# A nanobody against the strands of a SnoaL-like domain

The chemical problem at this site is that greasy and polar groups lie side by side. Its strands and adjoining loops mix valine and isoleucine with histidine, charged side chains and exposed backbone, so a binder has to cover nonpolar surface without leaving buried polar atoms unpaired. The target is a SnoaL-like domain-containing protein from Alphaproteobacteria, and the binder is a 112-residue nanobody. All structures and outcomes here are computed predictions, and none has been checked by experiment.

Target sequence: MPSRERVEAFLKEVVEGSHVRAIADFYHDDATMQENLGVPRRGREALMAREQSVLDRIQKMHTHPVQIFLVDGDTVAIRWTFDRIDKDGTVRRLEEVALQQWRGDRIAKEQFFYDTATAWGLVGPDGTVVQS

Starting nanobody: EVQLVESGGGLVQAGGSLRLSCVASGILVSSSTMAWYRQPPGNERDWVATIVSDLTFYADSVKGRFTVSRDNAKNTLYLQMNSLEPEDTATYYCWDQNDDIWGQGTLVTVSS

Structure prediction before any mutation:
Amino acid sequence: MPSRERVEAFLKEVVEGSHVRAIADFYHDDATMQENLGVPRRGREALMAREQSVLDRIQKMHTHPVQIFLVDGDTVAIRWTFDRIDKDGTVRRLEEVALQQWRGDRIAKEQFFYDTATAWGLVGPDGTVVQS
Amino acid sequence: EVQLVESGGGLVQAGGSLRLSCVASGILVSSSTMAWYRQPPGNERDWVATIVSDLTFYADSVKGRFTVSRDNAKNTLYLQMNSLEPEDTATYYCWDQNDDIWGQGTLVTVSS
Repeated sequence: MPSRERVEAFLKEVVEGSHVRAIADFYHDDATMQENLGVPRRGREALMAREQSVLDRIQKMHTHPVQIFLVDGDTVAIRWTFDRIDKDGTVRRLEEVALQQWRGDRIAKEQFFYDTATAWGLVGPDGTVVQS
Repeated sequence: EVQLVESGGGLVQAGGSLRLSCVASGILVSSSTMAWYRQPPGNERDWVATIVSDLTFYADSVKGRFTVSRDNAKNTLYLQMNSLEPEDTATYYCWDQNDDIWGQGTLVTVSS
């Protein structure tokens, strides 16, 4: 079971630090990430490489401070909001829930849930998101 | 109709400062996603800075030297440019993401 302190350290690394380092320090070597009901991606090295590739193709990723997260035994749920600034300066947003299963102090399995119709949509007036 | 009008450009010595203004009509700057771009002579338009809600983001080439801000009472977006370098020479444009509207630009020339 992760301590609440360990989970908060993970959140801090994602919000204030590096997404790639968060994968390196908080995920098991055989961890999986799944988008909605899609095919899971497997392996910490592969997950880190994909994340680095995503970051290399954009101008900036901004992770909003976490306002809602839940810890119950080995299960963690987190509400994330990300702003992506593309190389052409457009701002796009993803809001999602991450559902995580931890094994000890590292994440073994993660599934992300989000509305595909608004995922990475343009940020409009007052922070509303529109389909692209 | 949405209109954006830039001003404040001019000739400045390297190391100097300028503040650009973008006066908006037809939108509220306070609630819009807006950005500054620049087009150096003979080159493509490059992203400089973005403001969304109360968050600001900067291209690496200007970080620490440029600051984007707004004055909601004047419905105006600003770009404060400090420690200017000859490489900052460009026509500067403001952009409203929601309507995809550009201003006509204001020329900044930085002499060595």

Numbering runs sequentially along each chain, without an antibody scheme. Each trial modifies the reference, meaning the best design so far, and is compared with it.

## The three CDR loops

Trial 1 changes the binder's valine 52 to tyrosine and leucine 55 to histidine in CDR2, and asparagine 98 to valine in CDR3. Predicted affinity rises. Val52 lay against the target's Val123, whereas Tyr52 reaches Val91 and Asp83, hydrogen bonding to the latter. His55 keeps the leucine's contact with target His62 and adds a hydrogen bond, while position 98 shifts from target Pro125 to Gly124. This trial cannot apportion the credit, and all three replacements enter the reference.

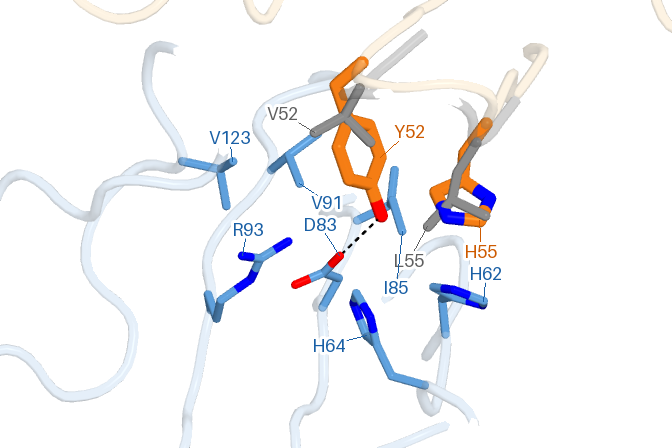
Valine 52 to tyrosine and leucine 55 to histidine near target His62, Asp83, Val91 and Val123, with old side chains gray, new ones orange and target residues blue. The close-ups each come from a single predicted structure, whose polar contacts are dashed; the text follows the consensus of the predictions, so the two can differ.

Trial 2 combines serine 31 to glutamate and threonine 33 to aspartate in CDR1 with histidine 55 to phenylalanine, and scores far below the reference. No reliable complex is predicted. In the reference, Ser31 pairs backbone to backbone with target Asp126, and Thr33 touches Val91 and hydrogen bonds to the backbone of Val123. New acids near Asp126 may be repelled, and phenylalanine cannot make the hydrogen bond to His62, but these effects are not separable here.

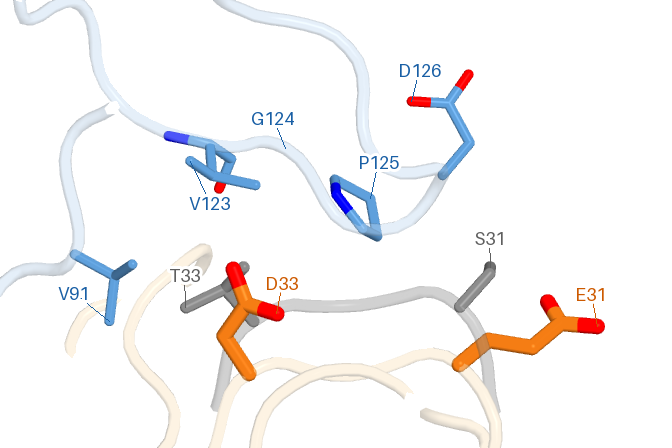
Threonine 33 to aspartate and serine 31 to glutamate, with target Val91, Val123, Pro125 and Asp126.

## CDR3 and the target backbone

In trial 3, glutamine 97 to methionine, predicted affinity falls sharply. The binder's Gln97 hydrogen bonds to the backbone of both Val91 and Val123 and rests against Leu122. Methionine is similar in length but has no amide, which probably explains why the model no longer places the binder with confidence.

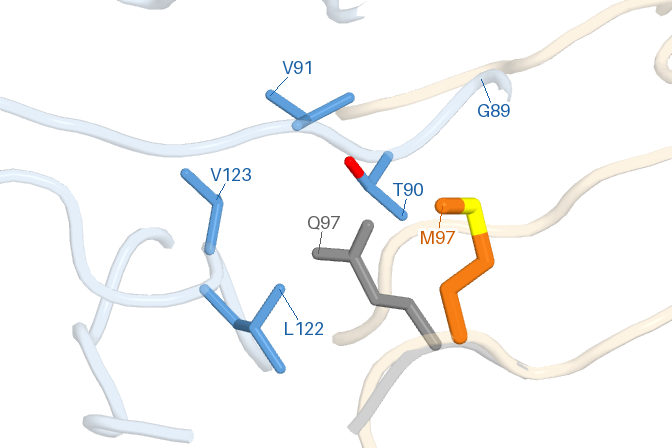
Glutamine 97 to methionine, laid onto the earlier design's pose beside target Val91, Leu122 and Val123.

Trial 4 changes glutamine 97 to glutamate, and predicted affinity is again far lower, with the binding mode unresolved. Glutamate keeps the shape but normally cannot donate a hydrogen bond, and it brings a charge. The target backbone seems to need the neutral amide, which both donates and accepts.

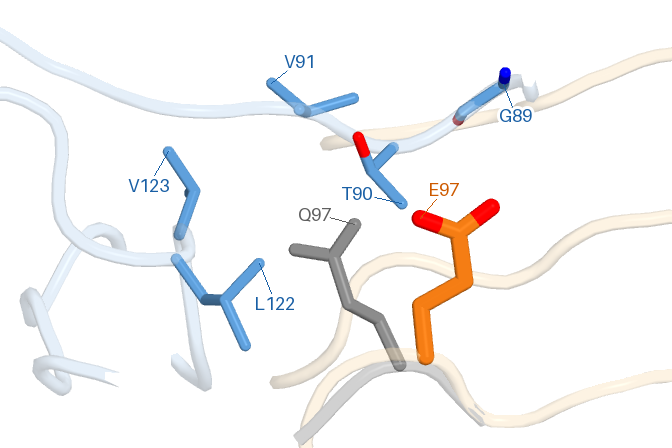
Glutamine 97 to glutamate, laid onto the earlier design's pose beside target Val91, Leu122 and Val123.

## Positions 52, 32 and 97

Trial 5 returns tyrosine 52 to valine and scores below the reference. Valine touches the target's Val91 and Val123 but loses both the packing and the hydrogen bond with Asp83. This isolates a contribution from the tyrosine, which stays.

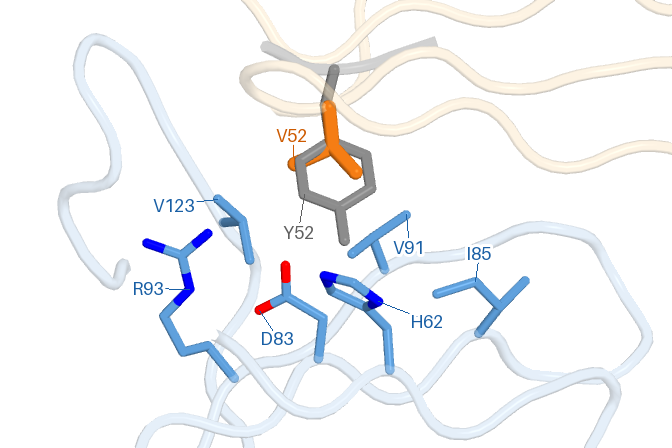
Tyrosine 52 to valine, with target Asp83, Val91 and Val123.

With serine 32 to alanine in trial 6, predicted affinity rises. Neither side chain at this CDR1 position makes a persistent contact with the target, so the contacts do not explain the gain. An effect on loop shape is possible. Ala32 joins the reference.

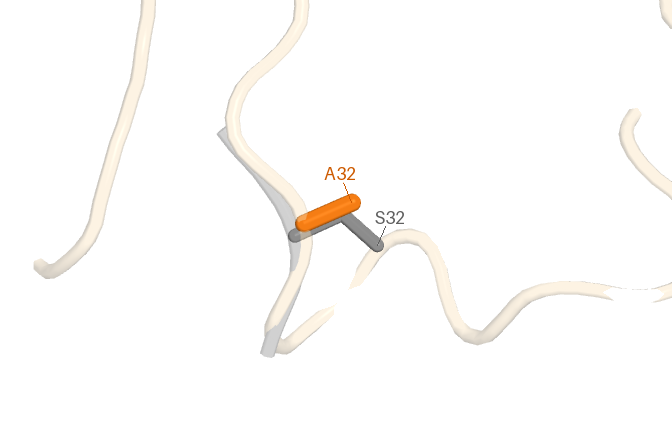
Serine 32 to alanine, with no target residue near enough to be drawn.

Trial 7 repeats glutamine 97 to glutamate, now alongside Ala32, and it scores far below the new reference. Once more no dependable pose emerges without the amide that links target Val91 and Val123.

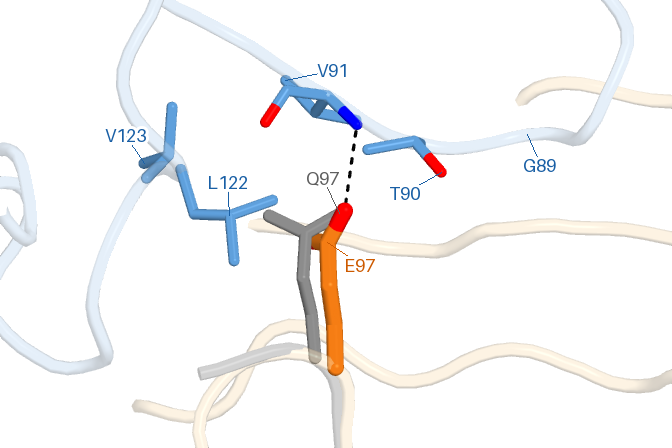
Glutamine 97 to glutamate, with target Val91, Leu122 and Val123.

## Around target His62 and Asp126

Trial 8, histidine 55 to asparagine, leaves predicted affinity essentially unchanged. In the current reference, His55 leans on target His62 without the hydrogen bond seen earlier, and the smaller asparagine only grazes it. The histidine's contact apparently adds little, though His55 is retained.

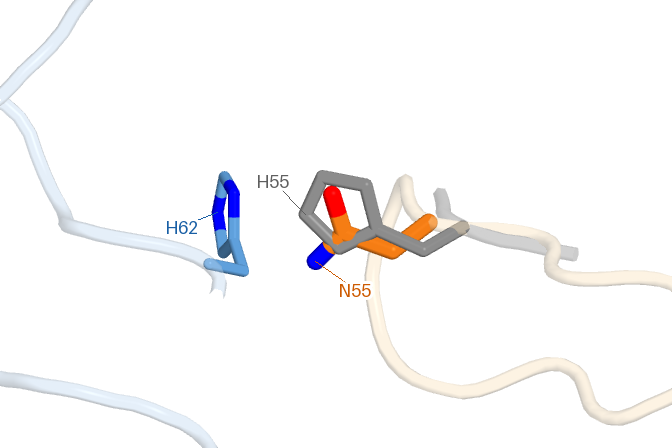
Histidine 55 to asparagine, beside target His62.

Predicted affinity is lower for histidine 55 to aspartate in trial 9. Aspartate also scarcely reaches His62, and new contacts from the binder's Trp47 to target Ile85 and from Phe57 to His62 do not compensate. Since the similarly sized asparagine is tolerated, the negative charge is the likely cost.

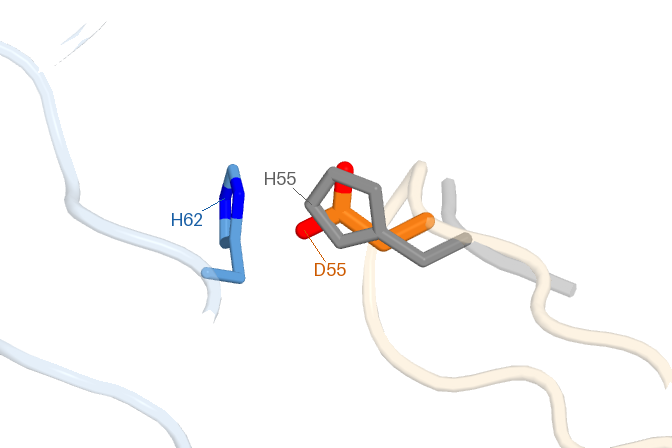
Histidine 55 to aspartate, beside target His62.

Trial 10 changes serine 31 to lysine and scores about level with the reference. Ser31 now sits against target Pro125, while lysine contacts Asp126 through a backbone hydrogen bond and a salt bridge. Exposed ion pairs often gain little once lost hydration and side-chain freedom are paid for, which may be the case here. Serine stays.

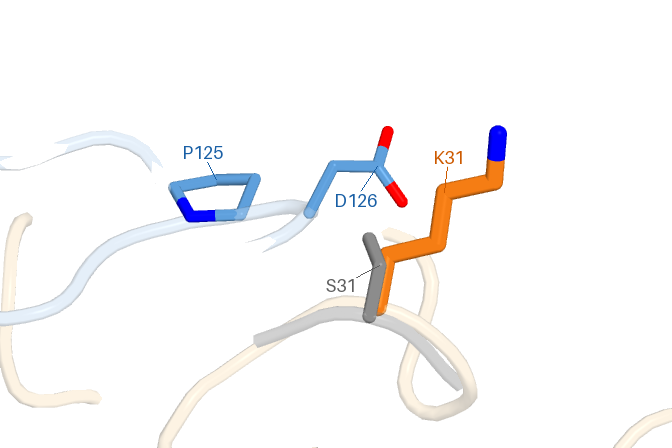
Serine 31 to lysine, with target Pro125 and Asp126.

## CDR3 beside the target's C-terminal strands

When trial 11 returns valine 98 to asparagine, predicted affinity falls steeply. Val98 touches target Gly124 and Val130, whereas asparagine keeps Gly124 and trades Val130 for Pro125. The binder gains contacts elsewhere, from Tyr37 to Asp88, Trp47 to Ile85 and Tyr52 to Val123, without making up the loss. Nonpolar contact with Val130 is probably what valine supplies.

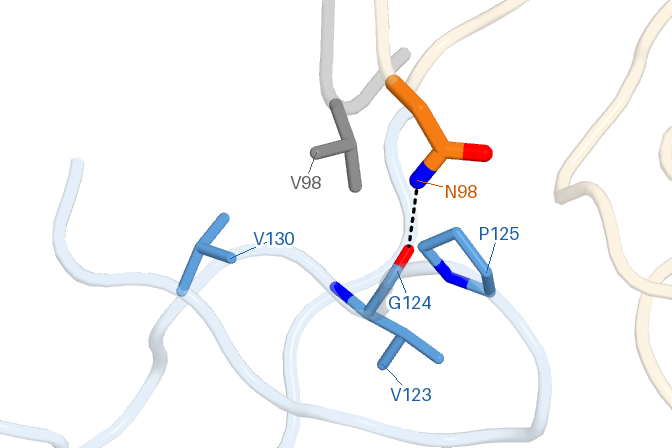
Valine 98 to asparagine, with target Gly124, Pro125 and Val130.

Trial 12, glutamine 97 to proline, scores far below the reference. The model finds no convincing arrangement of the two chains. Proline may distort CDR3, but the simplest reading is that, like methionine and glutamate, it lacks the amide that bonds to the backbone of target Val91 and Val123.

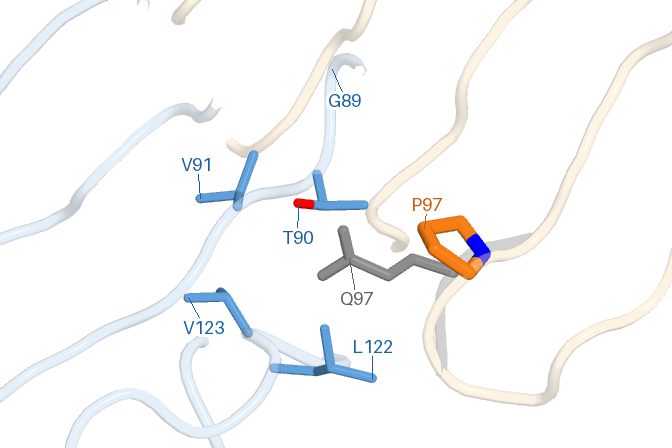
Glutamine 97 to proline, laid onto the earlier design's pose beside target Val91, Leu122 and Val123.

## CDR2 and CDR1 across the strands

For phenylalanine 57 to glycine in trial 13, predicted affinity is much lower. The ring of this CDR2 residue covers target Lys60 and Ile85, and without it the docking becomes uncertain. Glycine presumably leaves that surface bare and may also loosen the binder's strand.

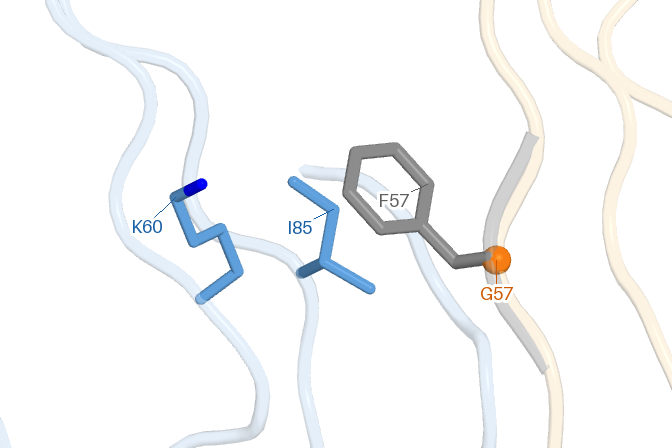
Phenylalanine 57 to glycine, laid onto the earlier design's pose beside target Lys60 and Ile85.

Trial 14 changes tyrosine 52 to phenylalanine, and predicted affinity falls. The ring still meets target Asp83 and Val91, but the hydrogen bond to Asp83 and a contact with Ile85 are gone. Together with the valine result, this suggests that the hydroxyl matters and aromatic bulk alone is not enough.

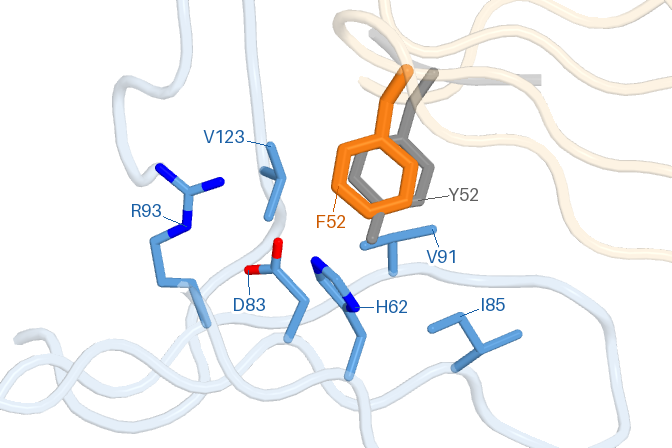
Tyrosine 52 to phenylalanine, with target Asp83, Ile85 and Val91.

Trial 15 returns histidine 55 to leucine and scores above the reference. Both residues lie against target His62, but with leucine the binder's Tyr52 also reaches Val123 and Phe57 reaches His62. A nonpolar side chain may seat CDR2 better than histidine, asparagine or aspartate does. Leu55 is carried forward, and it appears that trial 1 gained despite its histidine.

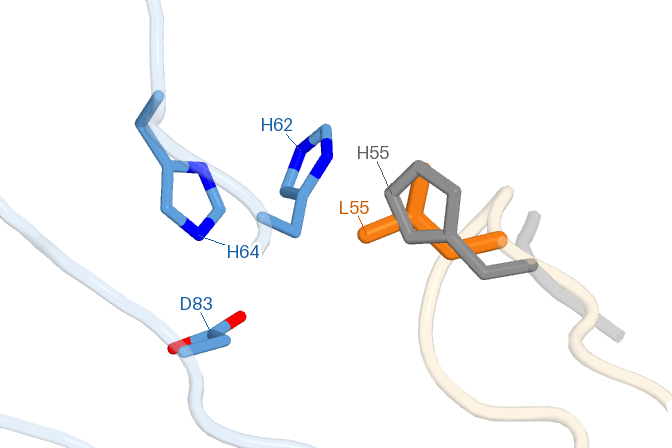
Histidine 55 to leucine, with target His62, His64 and Asp83.

In trial 16, threonine 33 to aspartate on its own, predicted affinity falls a long way. No trustworthy pose remains. Threonine offers a methyl group suited to target Val91 and a hydroxyl suited to the Val123 backbone, and aspartate has neither. This replacement could account for trial 2, although that does not clear the other two made there.

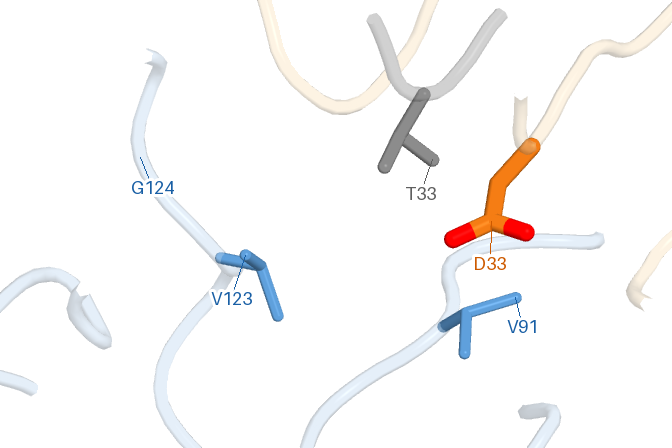
Threonine 33 to aspartate, with target Val91, Val123 and Gly124.

Trial 17, phenylalanine 57 to leucine, scores far below the reference. Leucine keeps target His62 and Ile85 but loses Lys60, which now has the binder's like-charged Lys63 nearby. Other contacts shift too: binder Trp47 leaves Asp88 and Gly89, Ser31 leaves Pro125, Trp95 gains Gly89 and Gln97 gains Thr90. Given the glycine result, the broad ring seems necessary to cover this patch and hold the binder in position.

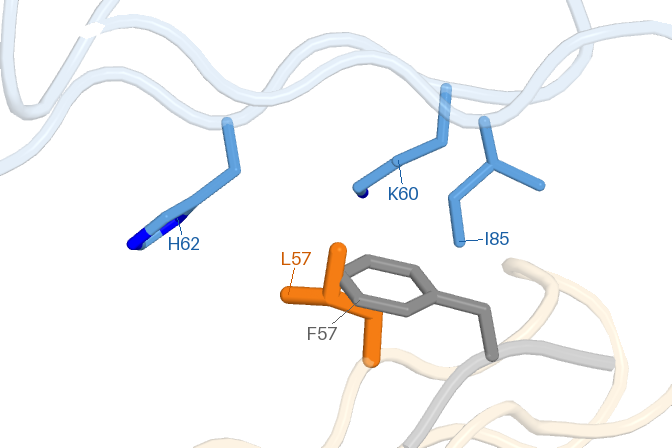
Phenylalanine 57 to leucine, with target Lys60, His62 and Ile85.

## What this target wants from a binder

The best design is the one from trial 15, with a confidently modelled interface and a predicted affinity far higher than at the start. It differs from the starting nanobody by serine 32 to alanine, valine 52 to tyrosine and asparagine 98 to valine.

Final nanobody: EVQLVESGGGLVQAGGSLRLSCVASGILVSSATMAWYRQPPGNERDWVATIYSDLTFYADSVKGRFTVSRDNAKNTLYLQMNSLEPEDTATYYCWDQVDDIWGQGTLVTVSS

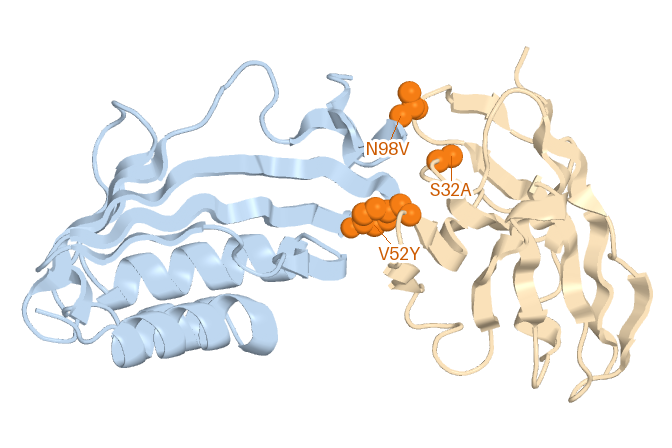
The final complex, with the target pale blue, the binder pale orange and side chains that differ from the start as orange spheres.

The predictions favor neutral, precisely placed hydrogen bonding groups amid nonpolar packing. On the binder, Gln97 supplies an amide for the backbone of target Val91 and Val123, Thr33 a small hydroxyl-bearing side chain in the same region, and Tyr52 a hydroxyl for Asp83. Around them, the preferred choices are an aromatic Phe57 over Lys60, His62 and Ile85, Leu55 against His62, and Val98 against Val130. Alanine is favored at 32 for reasons the contacts leave open.

The binder's Tyr37, Trp47, Thr50, Tyr58 and Trp95 also engage target Gln59, Ile85 and the stretch from Asp88 to Thr90, but they are never varied, so their importance is untested.

The predictions argue against acids at 33, 55 and 97, against losing the amide at 97 or the hydroxyl at 52, and against shrinking 57 or returning 98 to asparagine. An added salt bridge to Asp126 brings no clear predicted benefit.